Engineer: The target is the MIP18 family-like domain-containing protein from the Parcubacteria group.

Target sequence: MPTPTKPEIIEALKTVVDPEIHADVYTLGLIYEIKVGDEGIDVLMTLTTPYCPYGNEIVGKVEQVLKKFGTEVRVNLTFEPEWKPSEDTRIALGLSPEDEETIEKRREGK

Starting antibody Fv, numbered sequentially along each chain: VH: DVQLKQSGSSLVQPSQSLSVTCTVSGFSLTDHGIHWVRQSPGKGLEWLGVISSGGNAYYNAAFISRLSITKDNSKSQVFFKMNSLQARDTAIYYCARIDTRDRFRGVLAYWGQGTSVTVSS VL: DIQVTQTPSSLSASLGGKVTITCKTSQDVFRNFAWYQHKPGKGPRLLIHYASTLYPGIPSRFSGSGSGRDYSFSISNLEPEDIATYYCLQYFGPPTFGGGTKLEIK

Folding the sequences together gives this model.
Amino acid sequence: MPTPTKPEIIEALKTVVDPEIHADVYTLGLIYEIKVGDEGIDVLMTLTTPYCPYGNEIVGKVEQVLKKFGTEVRVNLTFEPEWKPSEDTRIALGLSPEDEETIEKRREGK
Amino acid sequence: DVQLKQSGSSLVQPSQSLSVTCTVSGFSLTDHGIHWVRQSPGKGLEWLGVISSGGNAYYNAAFISRLSITKDNSKSQVFFKMNSLQARDTAIYYCARIDTRDRFRGVLAYWGQGTSVTVSS
Amino acid sequence: DIQVTQTPSSLSASLGGKVTITCKTSQDVFRNFAWYQHKPGKGPRLLIHYASTLYPGIPSRFSGSGSGRDYSFSISNLEPEDIATYYCLQYFGPPTFGGGTKLEIK
Repeated sequence: MPTPTKPEIIEALKTVVDPEIHADVYTLGLIYEIKVGDEGIDVLMTLTTPYCPYGNEIVGKVEQVLKKFGTEVRVNLTFEPEWKPSEDTRIALGLSPEDEETIEKRREGK
Repeated sequence: DVQLKQSGSSLVQPSQSLSVTCTVSGFSLTDHGIHWVRQSPGKGLEWLGVISSGGNAYYNAAFISRLSITKDNSKSQVFFKMNSLQARDTAIYYCARIDTRDRFRGVLAYWGQGTSVTVSS
Repeated sequence: DIQVTQTPSSLSASLGGKVTITCKTSQDVFRNFAWYQHKPGKGPRLLIHYASTLYPGIPSRFSGSGSGRDYSFSISNLEPEDIATYYCLQYFGPPTFGGGTKLEIK
């Protein structure tokens, strides 16, 4: 099977949506690194908070969509640096007030 | 050379507070968070919390009501405080840092020497 | 919280032998799983990360495996310096250690 390109990997990642925030993991800025090589695909990613109740589902979907390329997939989760929703990111994403409120409640542990 | 050095051992009365200082060298606290872990005879190793490089603290839910982690970036110091100690809190307390090189991210690899804390009965 | 169950709690084995320790997690941790050695008077020593990858400087007689909710750790060709307590750690969510395994060598 041919090694996937980085753009192909990004398009696959854009299909993985946070179930409470109406944006995909790539557009949200949850993907910190993508490395592709003979040994497979390595993804370094985060969640909006360590307390995110959907972390298992999100990471599982990331692994699932990338395994379709027929290579080894390693997904590493980190909270260093912790995820930050910048003003530029919010504008570029077009997040609704409901999405921003959800993010803020999660960061507060609610 | 990454180093984490902790303040010395303590004897603490029941219901009193524990304070431990972790002084770091070889890296900046603005680039790395510092985790706290303890080893007790009854429960082995337990993760207690972390202060992020950005200064946000996250705590193990079992300790959140009595734990405070703060830092002073300019002094390269992290301050661990735990209130209302009981006998079961007798343990060795460690500060630790993750390894951020390539494939090692997310795992605690650098550890302080430990601070032995005894809560008198 | 992600629970981690480590078995056995203690082991006794002969020099040159092999031991295996297992951990189960309450949910998939996607191989965000590590193994530590802890000796009295010293800080924990990282042996294995990402389920199966040796940390630099760790001898190859240490090995790890597993995925999903089931993880294993083995020491082959046991040496006297392997007397220690061994802990697993999941680091998918807020970190959780297993209960530990005390290893003695006869």

Analyst: All structures and binding effects here are model predictions, so experiments might show something different.

Engineer: VH Ile98, in CDR-H3, packs against target Glu80. Which way does predicted affinity move with VH p.Ile98His?

Analyst: Sharply downward. The model cannot place this variant on the target with confidence, so there are no new contacts to read. A flat, polar ring may fit poorly where the branched hydrocarbon of isoleucine sits.

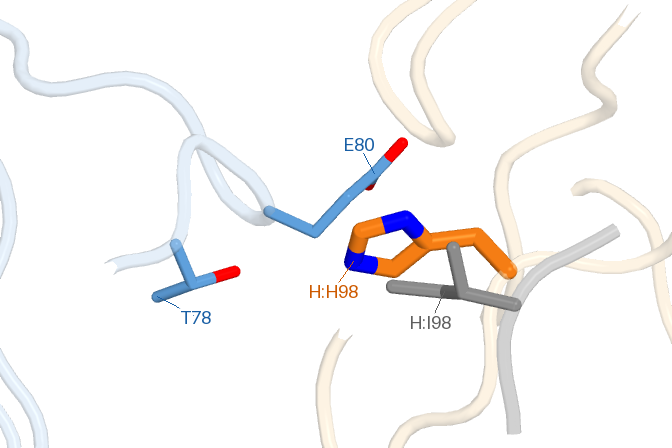
VH p.Ile98His near target Thr78 and Glu80, with the old side chain gray, the new one orange and target residues blue. Throughout, dashed lines are the polar contacts of just the one model drawn; the discussion ignores those that don't recur across predictions.

Engineer: VL Phe92, in CDR-L3, lies against target Gly55, Asn56 and Val59 on a helix and Leu77 on a strand. I need a binder at least as good as the running best. Does VL p.Phe92His clear that bar?

Analyst: No, it is predicted to fall far short, with no reliable binding arrangement. Histidine keeps a ring, but a smaller, more polar one, which probably suits the greasy surface of target Val59 and Leu77 poorly.

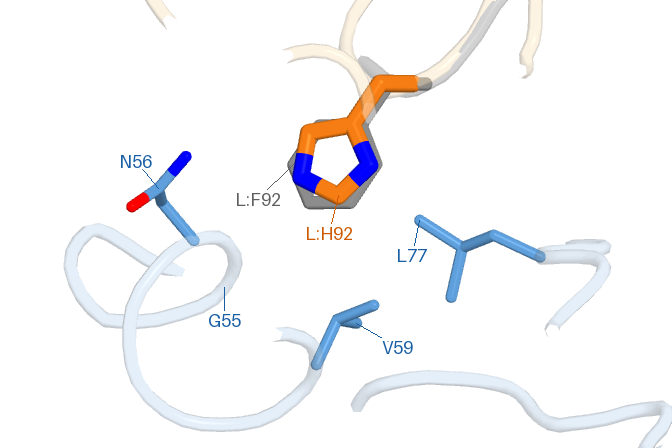
VL p.Phe92His laid onto the earlier design's pose, with target Gly55, Asn56, Val59 and Leu77.

Engineer: VH Tyr59, in CDR-H2, hydrogen-bonds through its backbone to target Tyr51. Does VH p.Tyr59Thr enhance binding?

Analyst: No, predicted binding is essentially unaltered. Threonine keeps the backbone bond, and VL Pro94 gains contact with target Tyr51. The VH tyrosine ring seems to contribute little. The starting design remains the running best.

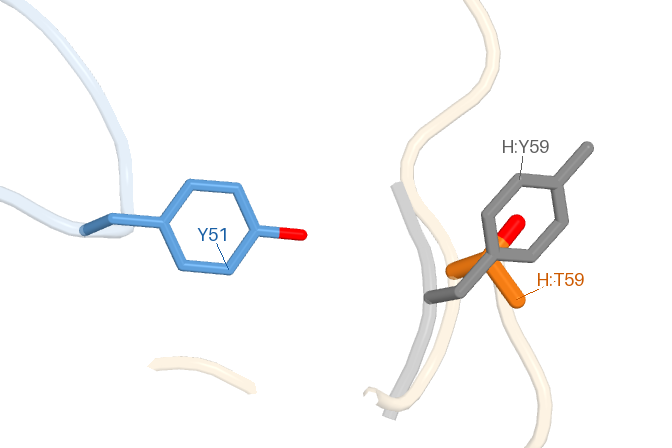
VH p.Tyr59Thr beside target Tyr51.

Engineer: VL Phe30, in CDR-L1, rests on the target helix at Asn56, Val59 and Gly60. Where does affinity go with VL p.Phe30Val?

Analyst: Downward, in the prediction. Valine touches target Val59 and Glu63 but not Asn56 or Gly60, and VL Asp28 loses its backbone hydrogen bond to target Asn56. New packing by VL Tyr50 on target Val75 and VL Pro94 on target Tyr51 does not compensate. Glycine leaves an open patch on a helix, which a broad ring probably covers better.

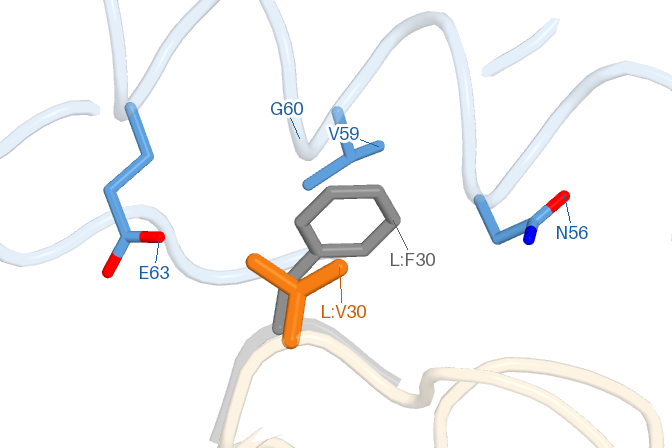
VL p.Phe30Val with target Asn56, Val59, Gly60 and Glu63.

Engineer: VL Asn32, also in CDR-L1, hydrogen-bonds to the backbone of target Val75 and Leu77. Is VL p.Asn32Gln at least as good as the running best?

Analyst: Yes, and it is predicted to surpass it. Glutamine keeps the bond to target Leu77, drops the one to Val75, and packs against Asn76 and Leu77. VH His32 gains packing on target Glu80, while VL Tyr50 loses its hold on target Val75 and Asn76. The extra methylene plausibly lets the side chain lie along the strand while its amide still reaches the backbone. This edit is carried forward in the new running best.

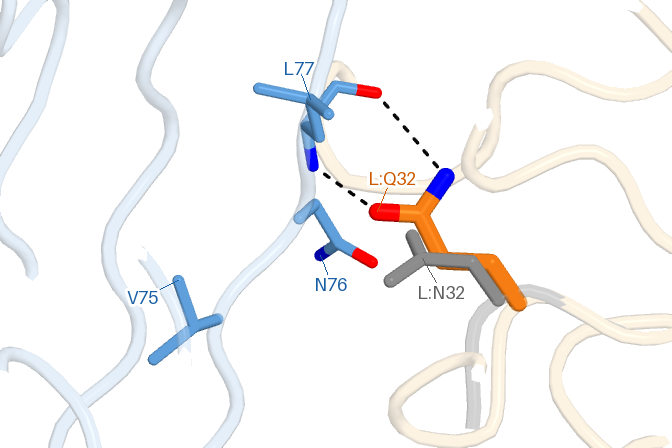
VL p.Asn32Gln beside target Val75, Asn76 and Leu77.

Engineer: VH Tyr58, in CDR-H2, packs on target loop residues Pro50, Tyr51 and Glu82, and hydrogen-bonds to that glutamate. Does VH p.Tyr58Met improve binding?

Analyst: No, it reduces predicted binding. Methionine retains target Pro50 and Tyr51 but loses Glu82. VH His32 lets go of target Glu80, although VH His35 bonds to it instead, and VL Phe92 loses target Gly55. Methionine can apparently supply some of the packing, but it has no hydroxyl to offer the carboxylate.

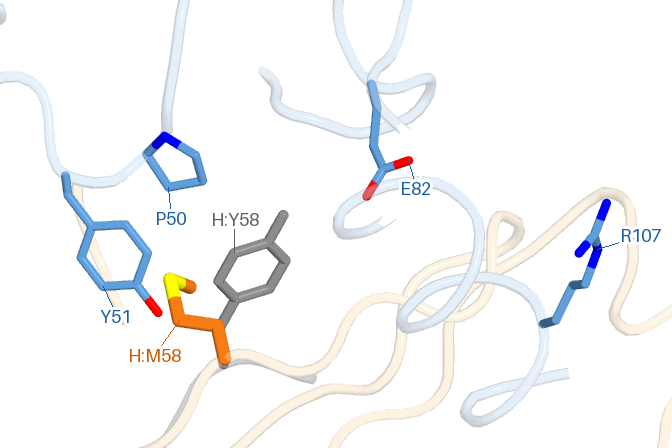
VH p.Tyr58Met with target Pro50, Tyr51, Glu82 and Arg107.

Engineer: VL Pro94, in CDR-L3, only grazes target Pro50. Which direction does affinity take with VL p.Pro94Asp?

Analyst: Steeply downward, by the model, which finds no trustworthy pose. A carboxylate beside the rings of target Pro50 and Tyr51 would likely shed water without gaining a charged partner.

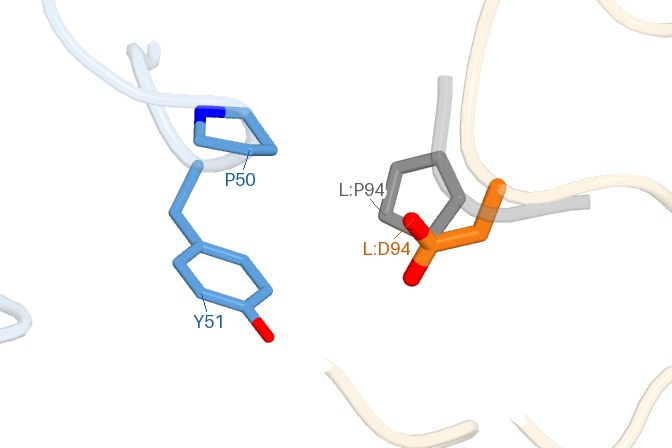
VL p.Pro94Asp near target Pro50 and Tyr51.

Engineer: Back to VH Tyr58, with its contacts to target Pro50, Tyr51 and Glu82. Does VH p.Tyr58Asp measure up to the running best?

Analyst: No, the prediction puts it far below. Aspartate touches only target Tyr51, and VH His32 again loses target Glu80. VL Tyr50 regains its bond to the target Val75 backbone and VL Pro94 meets target Tyr51, but that is not enough. Aspartate covers less than methionine and brings negative charge toward target Glu82, which may explain the larger drop.

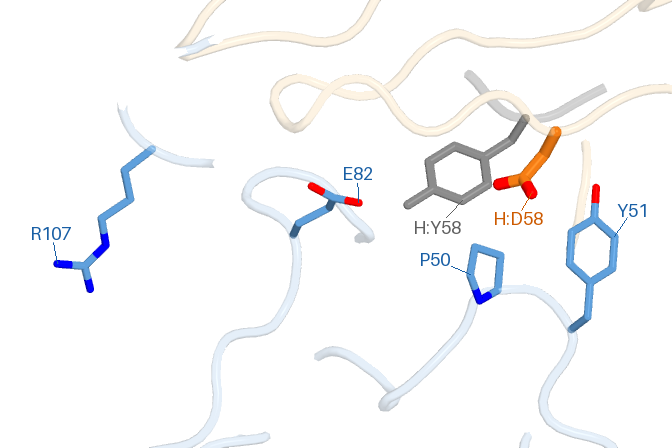
VH p.Tyr58Asp with target Pro50, Tyr51, Glu82 and Arg107.

Engineer: VL Phe92 covers target Gly55, Asn56, Val59 and Leu77. Does VL p.Phe92Arg strengthen binding?

Analyst: No, it greatly weakens predicted binding, and the placement on the target becomes uncertain. None of those target residues can balance arginine's charge. Together with the histidine result, this suggests the patch prefers a nonpolar side chain.

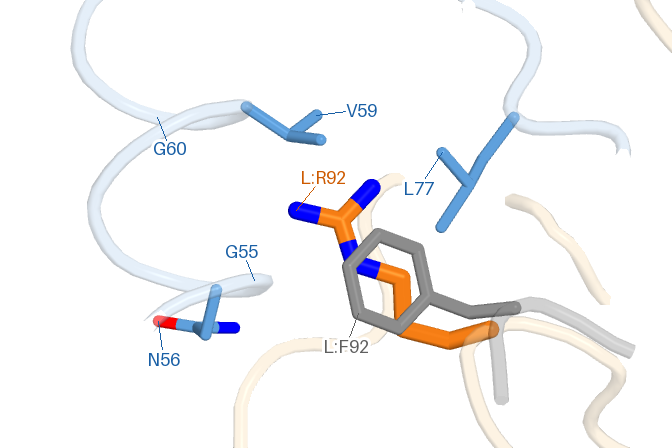
VL p.Phe92Arg laid onto the earlier design's pose, with target Gly55, Asn56, Val59, Gly60 and Leu77.

Engineer: VH Tyr59 has its backbone bond to target Tyr51. How does affinity move with VH p.Tyr59Leu?

Analyst: Predicted affinity stays about where it is. Leucine hardly reaches target Tyr51 and the hydrogen bond is gone, so even that bond appears dispensable. The running best keeps its tyrosine.

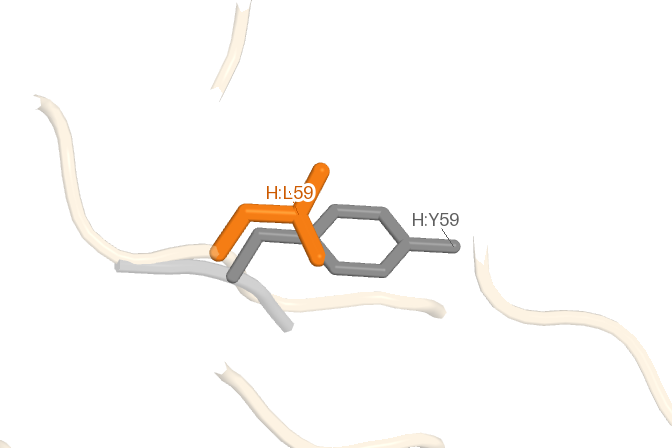
VH p.Tyr59Leu, with no target residue close enough to be drawn.

Engineer: VH Phe104, in CDR-H3, has no consistent contact with the target. Does VH p.Phe104Leu reach the level of the running best?

Analyst: Yes, it roughly matches it in the prediction. Leucine packs against target Lys35, Asp42 and Leu44, and its backbone hydrogen-bonds to target Asn76. VL Phe30 gains target Glu63, while VH His32 loses packing on target Glu80. The contacts don't explain why so much new surface brings no clear gain. The edit is not kept.

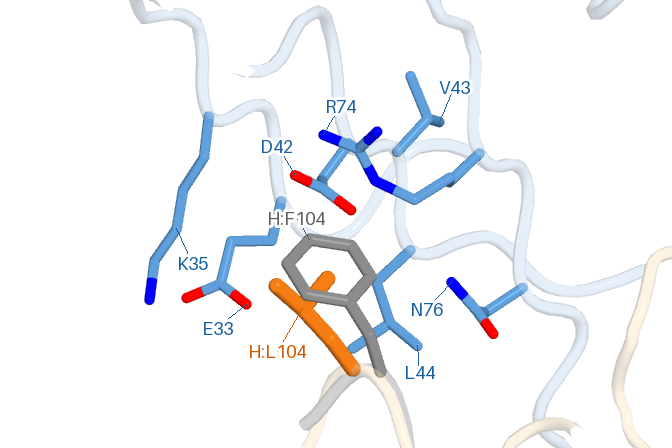
VH p.Phe104Leu with target Lys35, Asp42, Leu44 and Asn76 among the residues drawn.

Engineer: VL Arg31, in CDR-L1, makes no lasting contact with the target. Does VL p.Arg31Ile enhance binding?

Analyst: No, modelled binding is reduced. Isoleucine makes no lasting contact either, but the antibody shifts on the target. Direct contacts don't account for this. Arginine might help through loop shape or longer-range attraction to target Glu63, but that is conjecture.

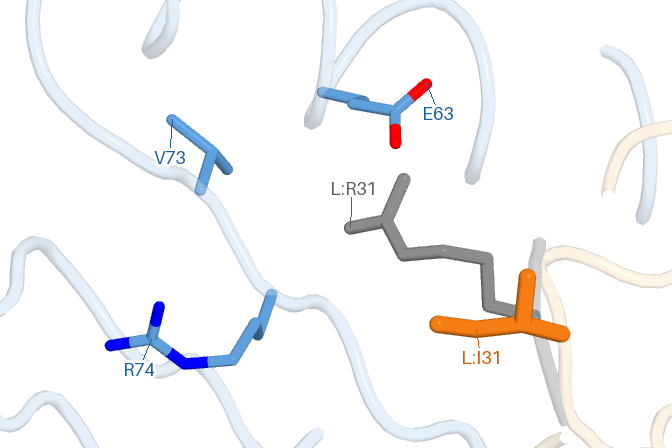
VL p.Arg31Ile near target Glu63, Val73 and Arg74.

Engineer: VL Tyr50, in CDR-L2, packs against Arg74 on a target strand. Which way does affinity go with VL p.Tyr50Asp?

Analyst: Downward, according to the model. Aspartate merely brushes target Asn76 and forms no salt bridge with Arg74. An aromatic face can lie broadly against an arginine, and the short acid seems unable to replace that despite its opposite charge.

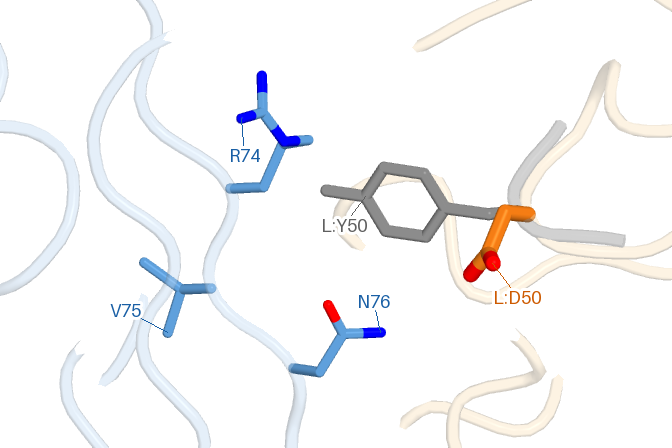
VL p.Tyr50Asp with target Arg74, Val75 and Asn76.

Engineer: VL Pro94 sits just at the edge of target Pro50. Does VL p.Pro94Ile clear the bar set by the running best?

Analyst: Yes, and its predicted binding is better. Isoleucine packs on both target Pro50 and Tyr51, and VL Phe30 extends to target Glu63. A larger hydrocarbon side chain probably fills space that proline leaves against those rings, which also fits the poor result with aspartate. This edit joins VL p.Asn32Gln in the running best.

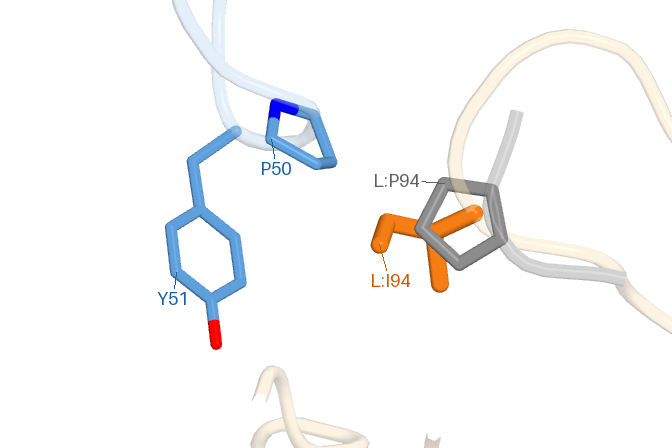
VL p.Pro94Ile with target Pro50 and Tyr51.

Engineer: VL Tyr50 still lies against target Arg74. Does VL p.Tyr50Leu improve binding?

Analyst: No, predicted binding drops heavily, and no dependable pose emerges. Neither leucine nor aspartate substitutes for tyrosine here, which points to its ring, perhaps with its hydroxyl, as the useful feature.

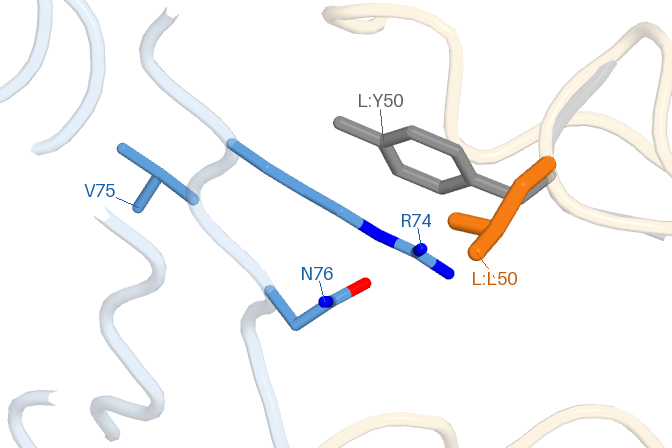
VL p.Tyr50Leu laid onto the earlier design's pose, with target Arg74, Val75 and Asn76.

Engineer: Which design is best overall?

Analyst: The one carrying VL p.Asn32Gln+p.Pro94Ile. It is predicted to bind far better than the start, with a confidently modelled interface.

Its sequence: VH: DVQLKQSGSSLVQPSQSLSVTCTVSGFSLTDHGIHWVRQSPGKGLEWLGVISSGGNAYYNAAFISRLSITKDNSKSQVFFKMNSLQARDTAIYYCARIDTRDRFRGVLAYWGQGTSVTVSS VL: DIQVTQTPSSLSASLGGKVTITCKTSQDVFRQFAWYQHKPGKGPRLLIHYASTLYPGIPSRFSGSGSGRDYSFSISNLEPEDIATYYCLQYFGIPTFGGGTKLEIK

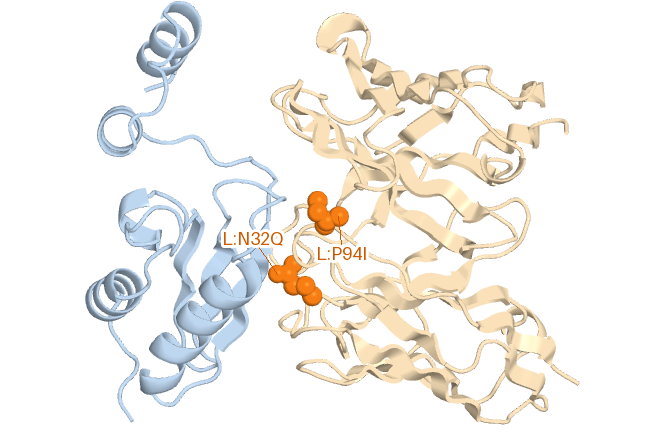
The whole final complex, target pale blue and binder pale orange, with the side chains from VL p.Asn32Gln+p.Pro94Ile as orange spheres.

Engineer: What does this target want from a binder?

Analyst: The predictions favor aromatic cover on the target helix, with VL Phe30 over Asn56, Val59 and Gly60, and VL Phe92 bridging to target Leu77. Along the neighboring strand they favor VL Gln32, which combines packing with a bond to the target backbone, and VL Tyr50 against target Arg74. Target Pro50 and Tyr51 suit nonpolar bulk from VL Ile94 and the ring of VH Tyr58, whose hydroxyl can also serve target Glu82. Beside target Glu80, VH Ile98 is preferred to histidine.

The model also shows hydrogen bonds from VH His32 and Gly33 to target Glu80 and from VH Ser52 and Asn56 to target Glu82. Salt bridges join VH Asp102 to target Lys35 and VH Arg105 to target Glu33. No variant tests those positions directly.

VH positions 59 and 104 tolerate the replacements tried, whereas VL Arg31 seems worth keeping even without direct contact. The predictions argue against trading away the contacting aromatic residues, putting polar or charged groups at VL position 92, or placing an acid beside target Pro50 and Tyr51.